The starting design is a 65-residue minibinder, two helices joined by a loop, set against a cytosolic fatty-acid binding domain protein from the Diphyllobothriidae.

Target sequence: MDAFVGSWKLENSVGYEDYLARIGVGLITRKALNGVKPTLTISLLGEKYVMKEESKIKSTVTVFEMGVPFDELTPAGQPVKSVITLEGLEMKQVQTGPLKKIEITRVVDGANLKTVIRVDEITCQRTYMRLM

Starting binder sequence: DEEKKEKRKFLILLLAESTIEFRNDYRYLKKALKNGWISEAFAKQKIKDFPEFIKRLIKLIKKLQ

Here is the predicted structure of the unmutated complex.
Amino acid sequence: MDAFVGSWKLENSVGYEDYLARIGVGLITRKALNGVKPTLTISLLGEKYVMKEESKIKSTVTVFEMGVPFDELTPAGQPVKSVITLEGLEMKQVQTGPLKKIEITRVVDGANLKTVIRVDEITCQRTYMRLM
Amino acid sequence: DEEKKEKRKFLILLLAESTIEFRNDYRYLKKALKNGWISEAFAKQKIKDFPEFIKRLIKLIKKLQ
Repeated sequence: MDAFVGSWKLENSVGYEDYLARIGVGLITRKALNGVKPTLTISLLGEKYVMKEESKIKSTVTVFEMGVPFDELTPAGQPVKSVITLEGLEMKQVQTGPLKKIEITRVVDGANLKTVIRVDEITCQRTYMRLM
Repeated sequence: DEEKKEKRKFLILLLAESTIEFRNDYRYLKKALKNGWISEAFAKQKIKDFPEFIKRLIKLIKKLQ
């Protein structure tokens, strides 16, 4: 729980363009998104988590409580219902839209935050390094 | 130089693609509202976010003149 709080810089990404294509992100946009290394900042204010992801081309903020459904947009700009829970050492997120279900797991392993995104048969792995 | 020209050209293409994609996103937001997937407040906020994204892209393009 406290292990996730901090600032994290993207270090490595595998399969991100394939994931973006599967969910409907256009060619130019997915090249742009795959070409940046954003900073992810996770903070906790009472019961609410604040996840802020920033790069020179895009900035997003997500505010949520564990187990409480909320609205957000996929990178393709499509609305989904999202739920994030802690299950052991894993932060698990399920995004549900009309056509697809996307599963995201996050685990802190030493100085790394490891994110796995699953949709259909596609798996994307993104590894962040702790900044603080 | 040539690196700046190519980067600027890429950002202009990104701006063009993002504008087209927003039109499709707007259509989808209306459908999601009708089906009860999202609130009206959420949809209004997302429509407001697009101009800010475009402003950011234009600023980046201008820096590469």

The binder's first helix lays Phe10, Leu14 and Glu17 against a target helix bearing Ile28, Thr29 and Ala32. The binder's loop reaches target Pro79 and Lys81, and its second helix crosses target Asp71 to Leu73 and continues to Lys56 and Ile57. All structures and binding changes here are computed predictions, not laboratory measurements. Each mutant is compared with the best design so far, called the reference.

The first mutant carries I38V and S39L in the loop, where Ile38 rests on target Pro79 and Ser39 grazes target Asp71. It ranks worse. No reliable pose emerges, so contacts cannot explain the loss.

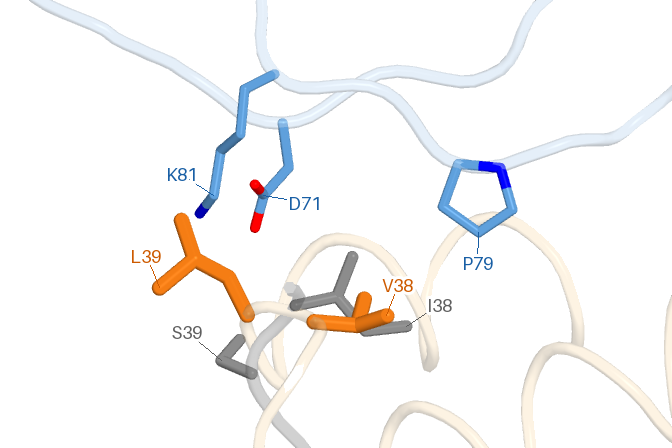
I38V and S39L are overlaid on the earlier pose near target Asp71, Pro79 and Lys81, with old side chains gray, new ones orange and target residues blue. These views use one predicted model apiece and draw its polar contacts as dashes; a bond that most other predictions lack is treated as absent in the text.

W37F replaces a loop tryptophan whose backbone hydrogen-bonds to target Lys81. Predicted affinity increases, and this mutant becomes the reference. Phe37 keeps the bond and packs against target Pro79, Val80 and Lys81, suggesting that the smaller ring settles more easily on this strand. Nearby, binder Ser39 gains a backbone hydrogen bond to target Asp71, while binder Ile38 leaves Pro79.

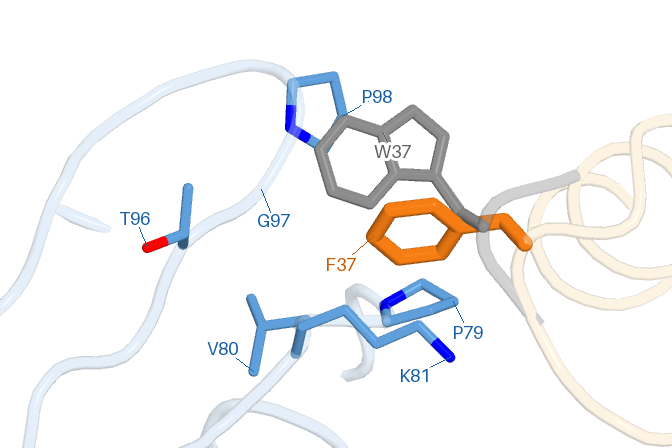
W37F is shown with target Pro79, Val80 and Lys81.

In the second helix, F42V alters a ring lying across target Asp71, Glu72 and Leu73. The predicted effect is strongly negative, and the binder cannot be placed with confidence. Valine is probably too short to cover this stretch of strand, and it also suits helices poorly.

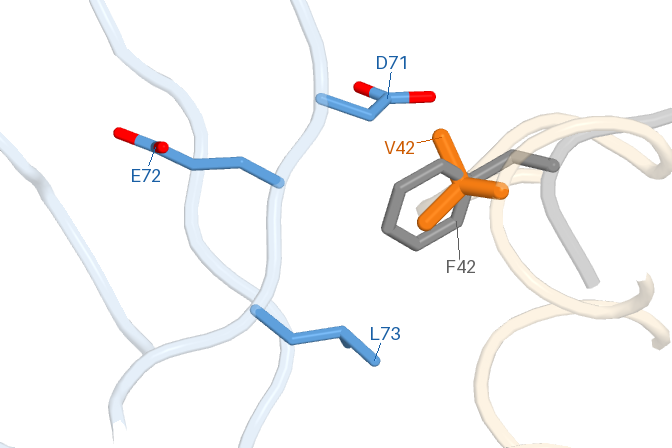
F42V appears beside target Asp71, Glu72 and Leu73.

D25N and F37Y come together: Asp25 touches target Gly77, and Phe37 lies on target Pro79 to Lys81. The pair is superior by the score, and both substitutions enter the reference. Asn25 adds a hydrogen bond to the backbone of target Ala76. Tyr37 adds one to the backbone of target Thr96, though its packing narrows to Lys81. Either new bond could account for the gain.

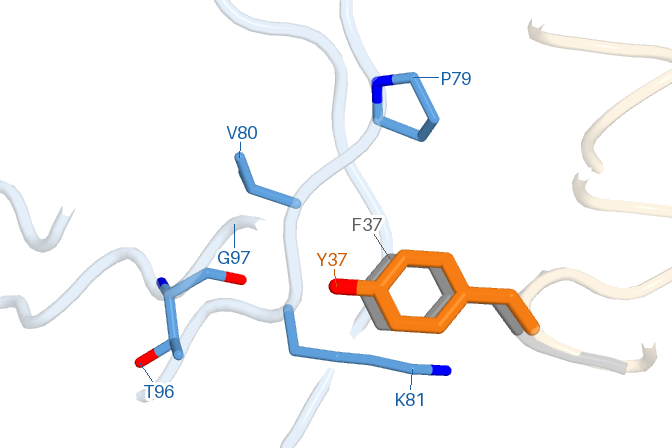
F37Y is drawn with target Pro79 to Lys81, Thr96 and Gly97.

The next mutant combines F10I, S39D and L60H. Phe10 packs against target Ile28, Lys31 and Ala32, while Ser39 brushes target Asp71 and Leu60 skims target Lys56 and Ile57. It ranks far worse, with no dependable pose. Losing the ring's broad surface or bringing an acid near Asp71 could be responsible, but the effects cannot be separated.

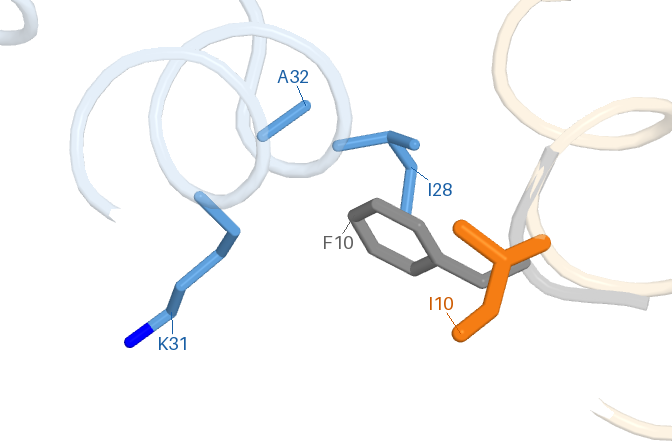
F10I is shown against target Ile28, Lys31 and Ala32.

K46M and F50M put two methionines in the second helix, where Lys46 leans on target Leu73 and Phe50 has no lasting target contact. Predicted affinity decreases sharply. Met46 still meets Leu73, and Met50 just reaches it. Binder Phe53 gains contact with target Lys58 and binder Leu13 loses target Ile28, small shifts that do not explain so large a drop.

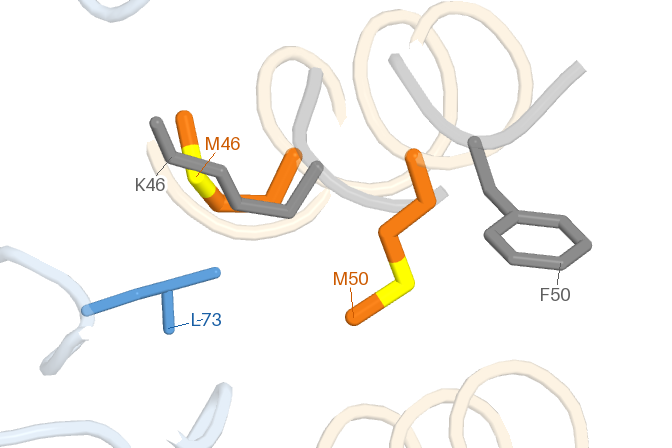
K46M and F50M appear with target Leu73.

K46M alone isolates the residue lying on target Leu73. This mutant is far inferior by the score, although methionine preserves that packing. The contacts offer no explanation; perhaps the lysine's charge is useful near the target's acidic Asp71 and Glu72.

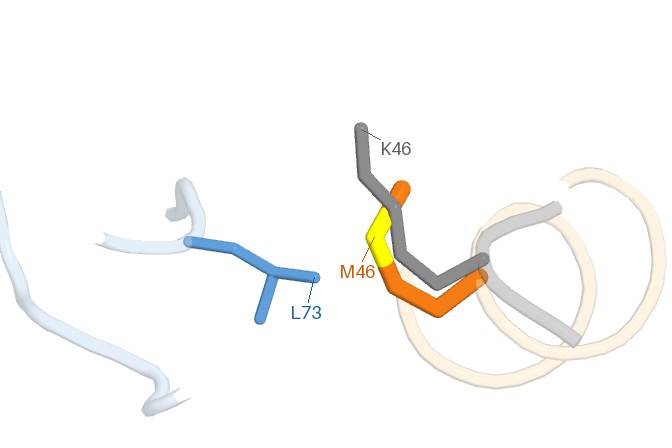
K46M is drawn beside target Leu73.

F50M alone changes a residue with no stable partner on the target. It is expected to hurt, though less than K46M. Met50 also lacks a steady contact, but binder Lys7 approaches the like-charged target Lys56, binder Leu13 leaves target Ile28, and binder Phe53 meets target Lys58. The ring at position 50 may act indirectly, by supporting the binder's own fold.

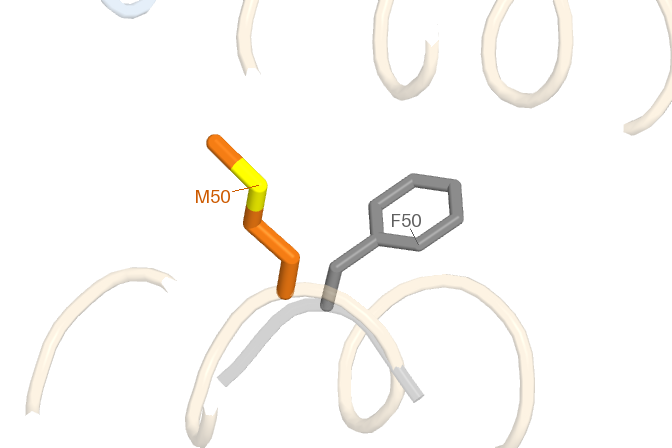
F50M is shown with no target residue near enough to draw.

F10Y and E17W both face the target helix. Phe10 covers target Ile28, Lys31 and Ala32, while Glu17 hydrogen-bonds to the backbone of target Leu27, Ile28 and Thr29 and to the Thr29 side chain. The mutant ranks far worse and has no trustworthy pose. A carboxylate suits the exposed backbone NH groups at the start of a helix, and tryptophan cannot cap them in that way. That is a likely cause, although F10Y may contribute.

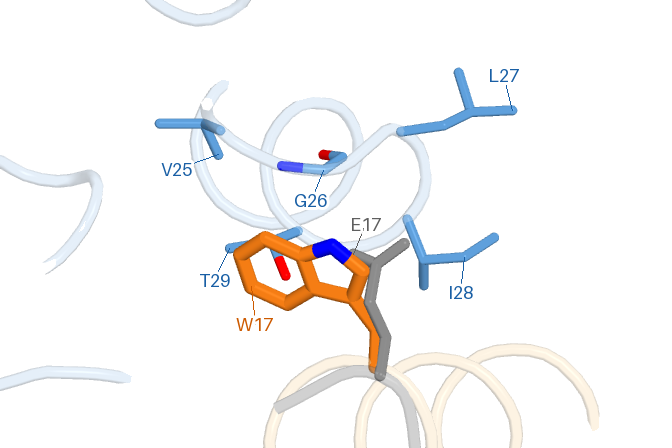
E17W is overlaid on the earlier pose beside target Val25 to Thr29.

Y37F removes the hydroxyl from the residue bonded to target Thr96, and its companion F42V shortens the side chain on target Asp71 to Leu73. The predicted effect is heavily negative, and the placement is uncertain. Given its earlier result alone, F42V is probably enough to explain this.

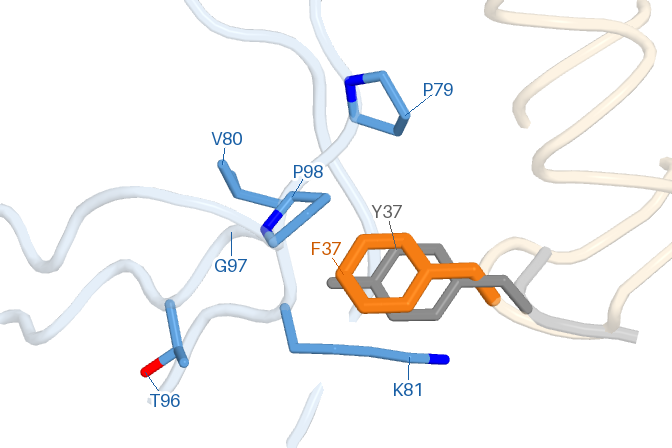
Y37F appears with target Pro79 to Lys81 and Thr96 to Pro98.

Another mutant joins Y37F and F42V with F50M, changing the rings on target Lys81 and Leu73 along with one that has no steady contact. Predicted affinity decreases greatly, and no convincing pose results. F50M provides no rescue, and the missing Phe42 remains the likeliest cause.

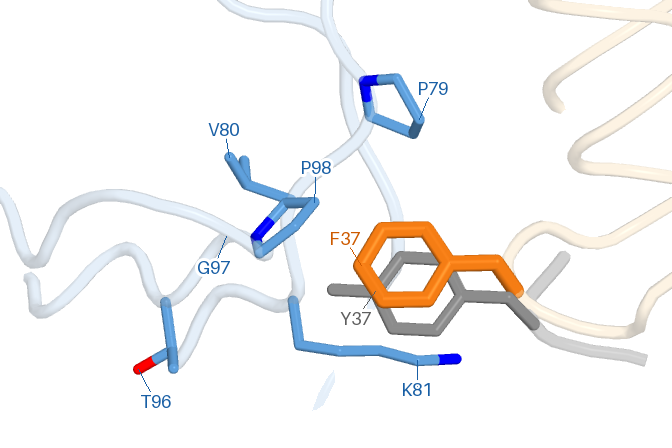
Y37F in this triple mutant is shown near target Lys81 and Thr96.

E17L, I38Y and S39Y alter the glutamate bonded to target Leu27 to Thr29 and two loop residues, Ile38 now resting on target Asp71 and Ser39 grazing it. Together they are expected to hurt badly. The pose is unresolved. Leucine's side chain cannot accept hydrogen bonds, and two tyrosines may also crowd the loop.

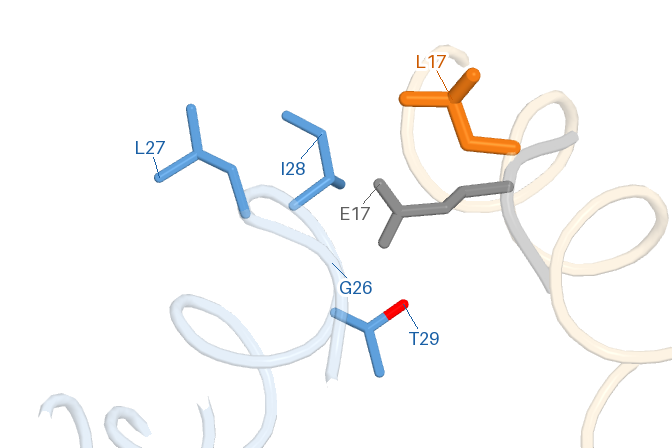
E17L is drawn with target Gly26, Leu27, Ile28 and Thr29.

E21Q, Y37W and L64A span the binder. Glu21 hydrogen-bonds to target Gly26 and Thr29, Tyr37 engages target Lys81 and Thr96, and Leu64 has no regular partner. The mutant ranks about the same, so the reference stays. Gln21 bonds instead to the backbone of target Ala76, Trp37 keeps only the backbone bond to Lys81, and binder Leu29 gains contact with target Pro79. Gains may be offsetting losses.

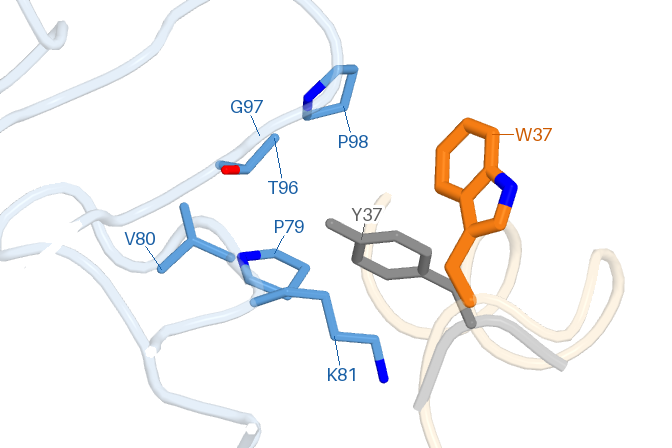
Y37W appears among target Pro79 to Lys81 and Thr96 to Pro98.

L14Q, E17D and S18D cluster on the first helix. Leu14 sits on target Ile28, Thr29 and Ala32, Glu17 caps that same helix, and Ser18 lightly touches Thr29. By the score the mutant is far inferior, and it has no reliable pose. Plausibly glutamine weakens a hydrophobic patch, aspartate falls short of the backbone, or the added charge is unwelcome.

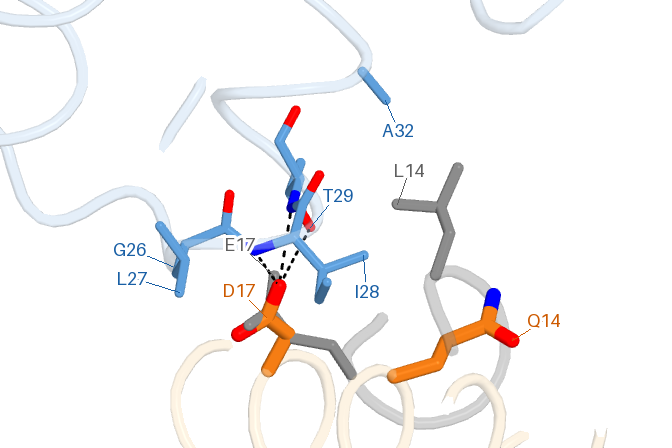
E17D and L14Q are shown with target Gly26 to Thr29 and Ala32.

F42L and L60I exchange hydrophobic residues, one spanning target Asp71 to Leu73 and the other skimming target Lys56 and Ile57. Predicted affinity decreases steeply, and the binder's position is uncertain. Taken with F42V, this suggests that position 42 needs a broad, flat ring, although L60I is not tested separately.

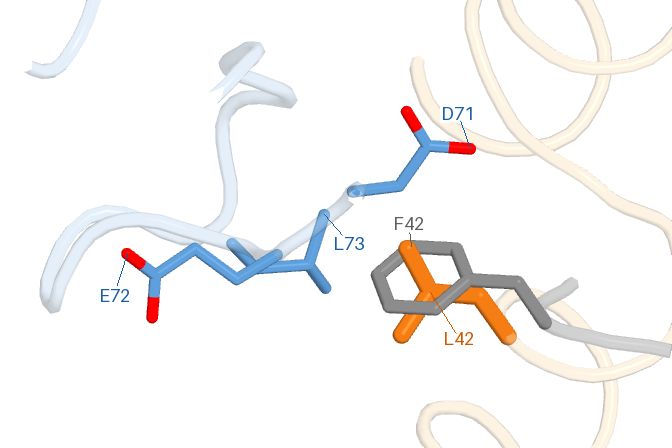
F42L is drawn against target Asp71, Glu72 and Leu73.

Y28R, K46M and F53Y arrive together. In the reference, Tyr28 has no steady contact, Lys46 lies on target Leu73, and Phe53 brushes target Ile57. The mutant ranks better and becomes the reference. Arg28 packs against target Gln78, Tyr53 against target Lys58, and Met46 stays on Leu73. Because K46M alone is strongly unfavorable, one or both of its partners apparently offset or alter its effect. Arg28 might restore useful positive charge, but neither partner is isolated.

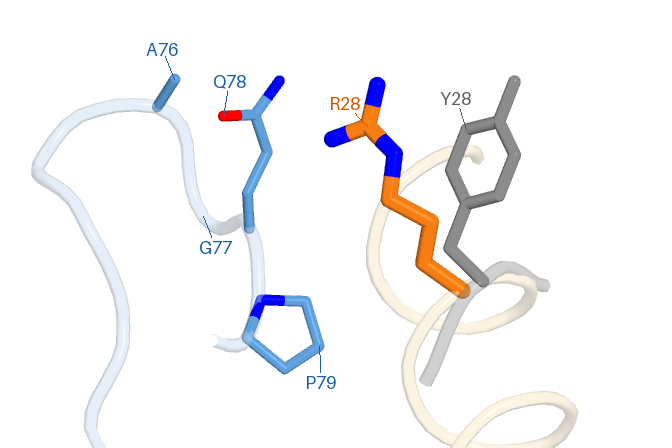
Y28R appears with target Ala76, Gly77, Gln78 and Pro79.

This last reference is the best design overall. It differs from the start by D25N, Y28R, W37Y, K46M and F53Y, ranks far better than the start, and has a confidently predicted interface.

Final binder sequence: DEEKKEKRKFLILLLAESTIEFRNNYRRLKKALKNGYISEAFAKQMIKDFPEYIKRLIKLIKKLQ

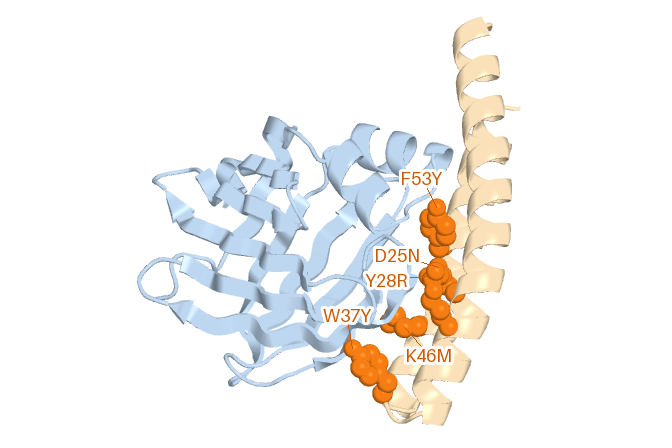
The whole final complex shows the target in pale blue and the binder in pale orange, with side chains that differ from the start as orange spheres.

The predictions favor a binder that holds both the target's helix and its neighboring strands. At the helix, they favor hydrophobic binder residues Phe10 and Leu14 over target Ile28 and Ala32, with binder Glu17 reaching the exposed backbone, although this evidence comes entirely from combined substitutions. On the strands, the clearest preference is for binder Phe42 across target Asp71 to Leu73. Binder position 37 suits an aromatic ring beside target Lys81, with tyrosine doing well when paired with binder Asn25, which bonds to target Ala76. Binder Arg28 and Tyr53 extend the modelled packing to target Gln78 and Lys58, and methionine at binder position 46 is favored only in their company; otherwise lysine is preferred.

The predictions argue against small aliphatic replacements for binder Phe42, against mutants that disturb the glutamate cap and its hydrophobic neighbors, and against assuming that a residue such as binder Phe50 is free to change because it makes no steady contact with the target.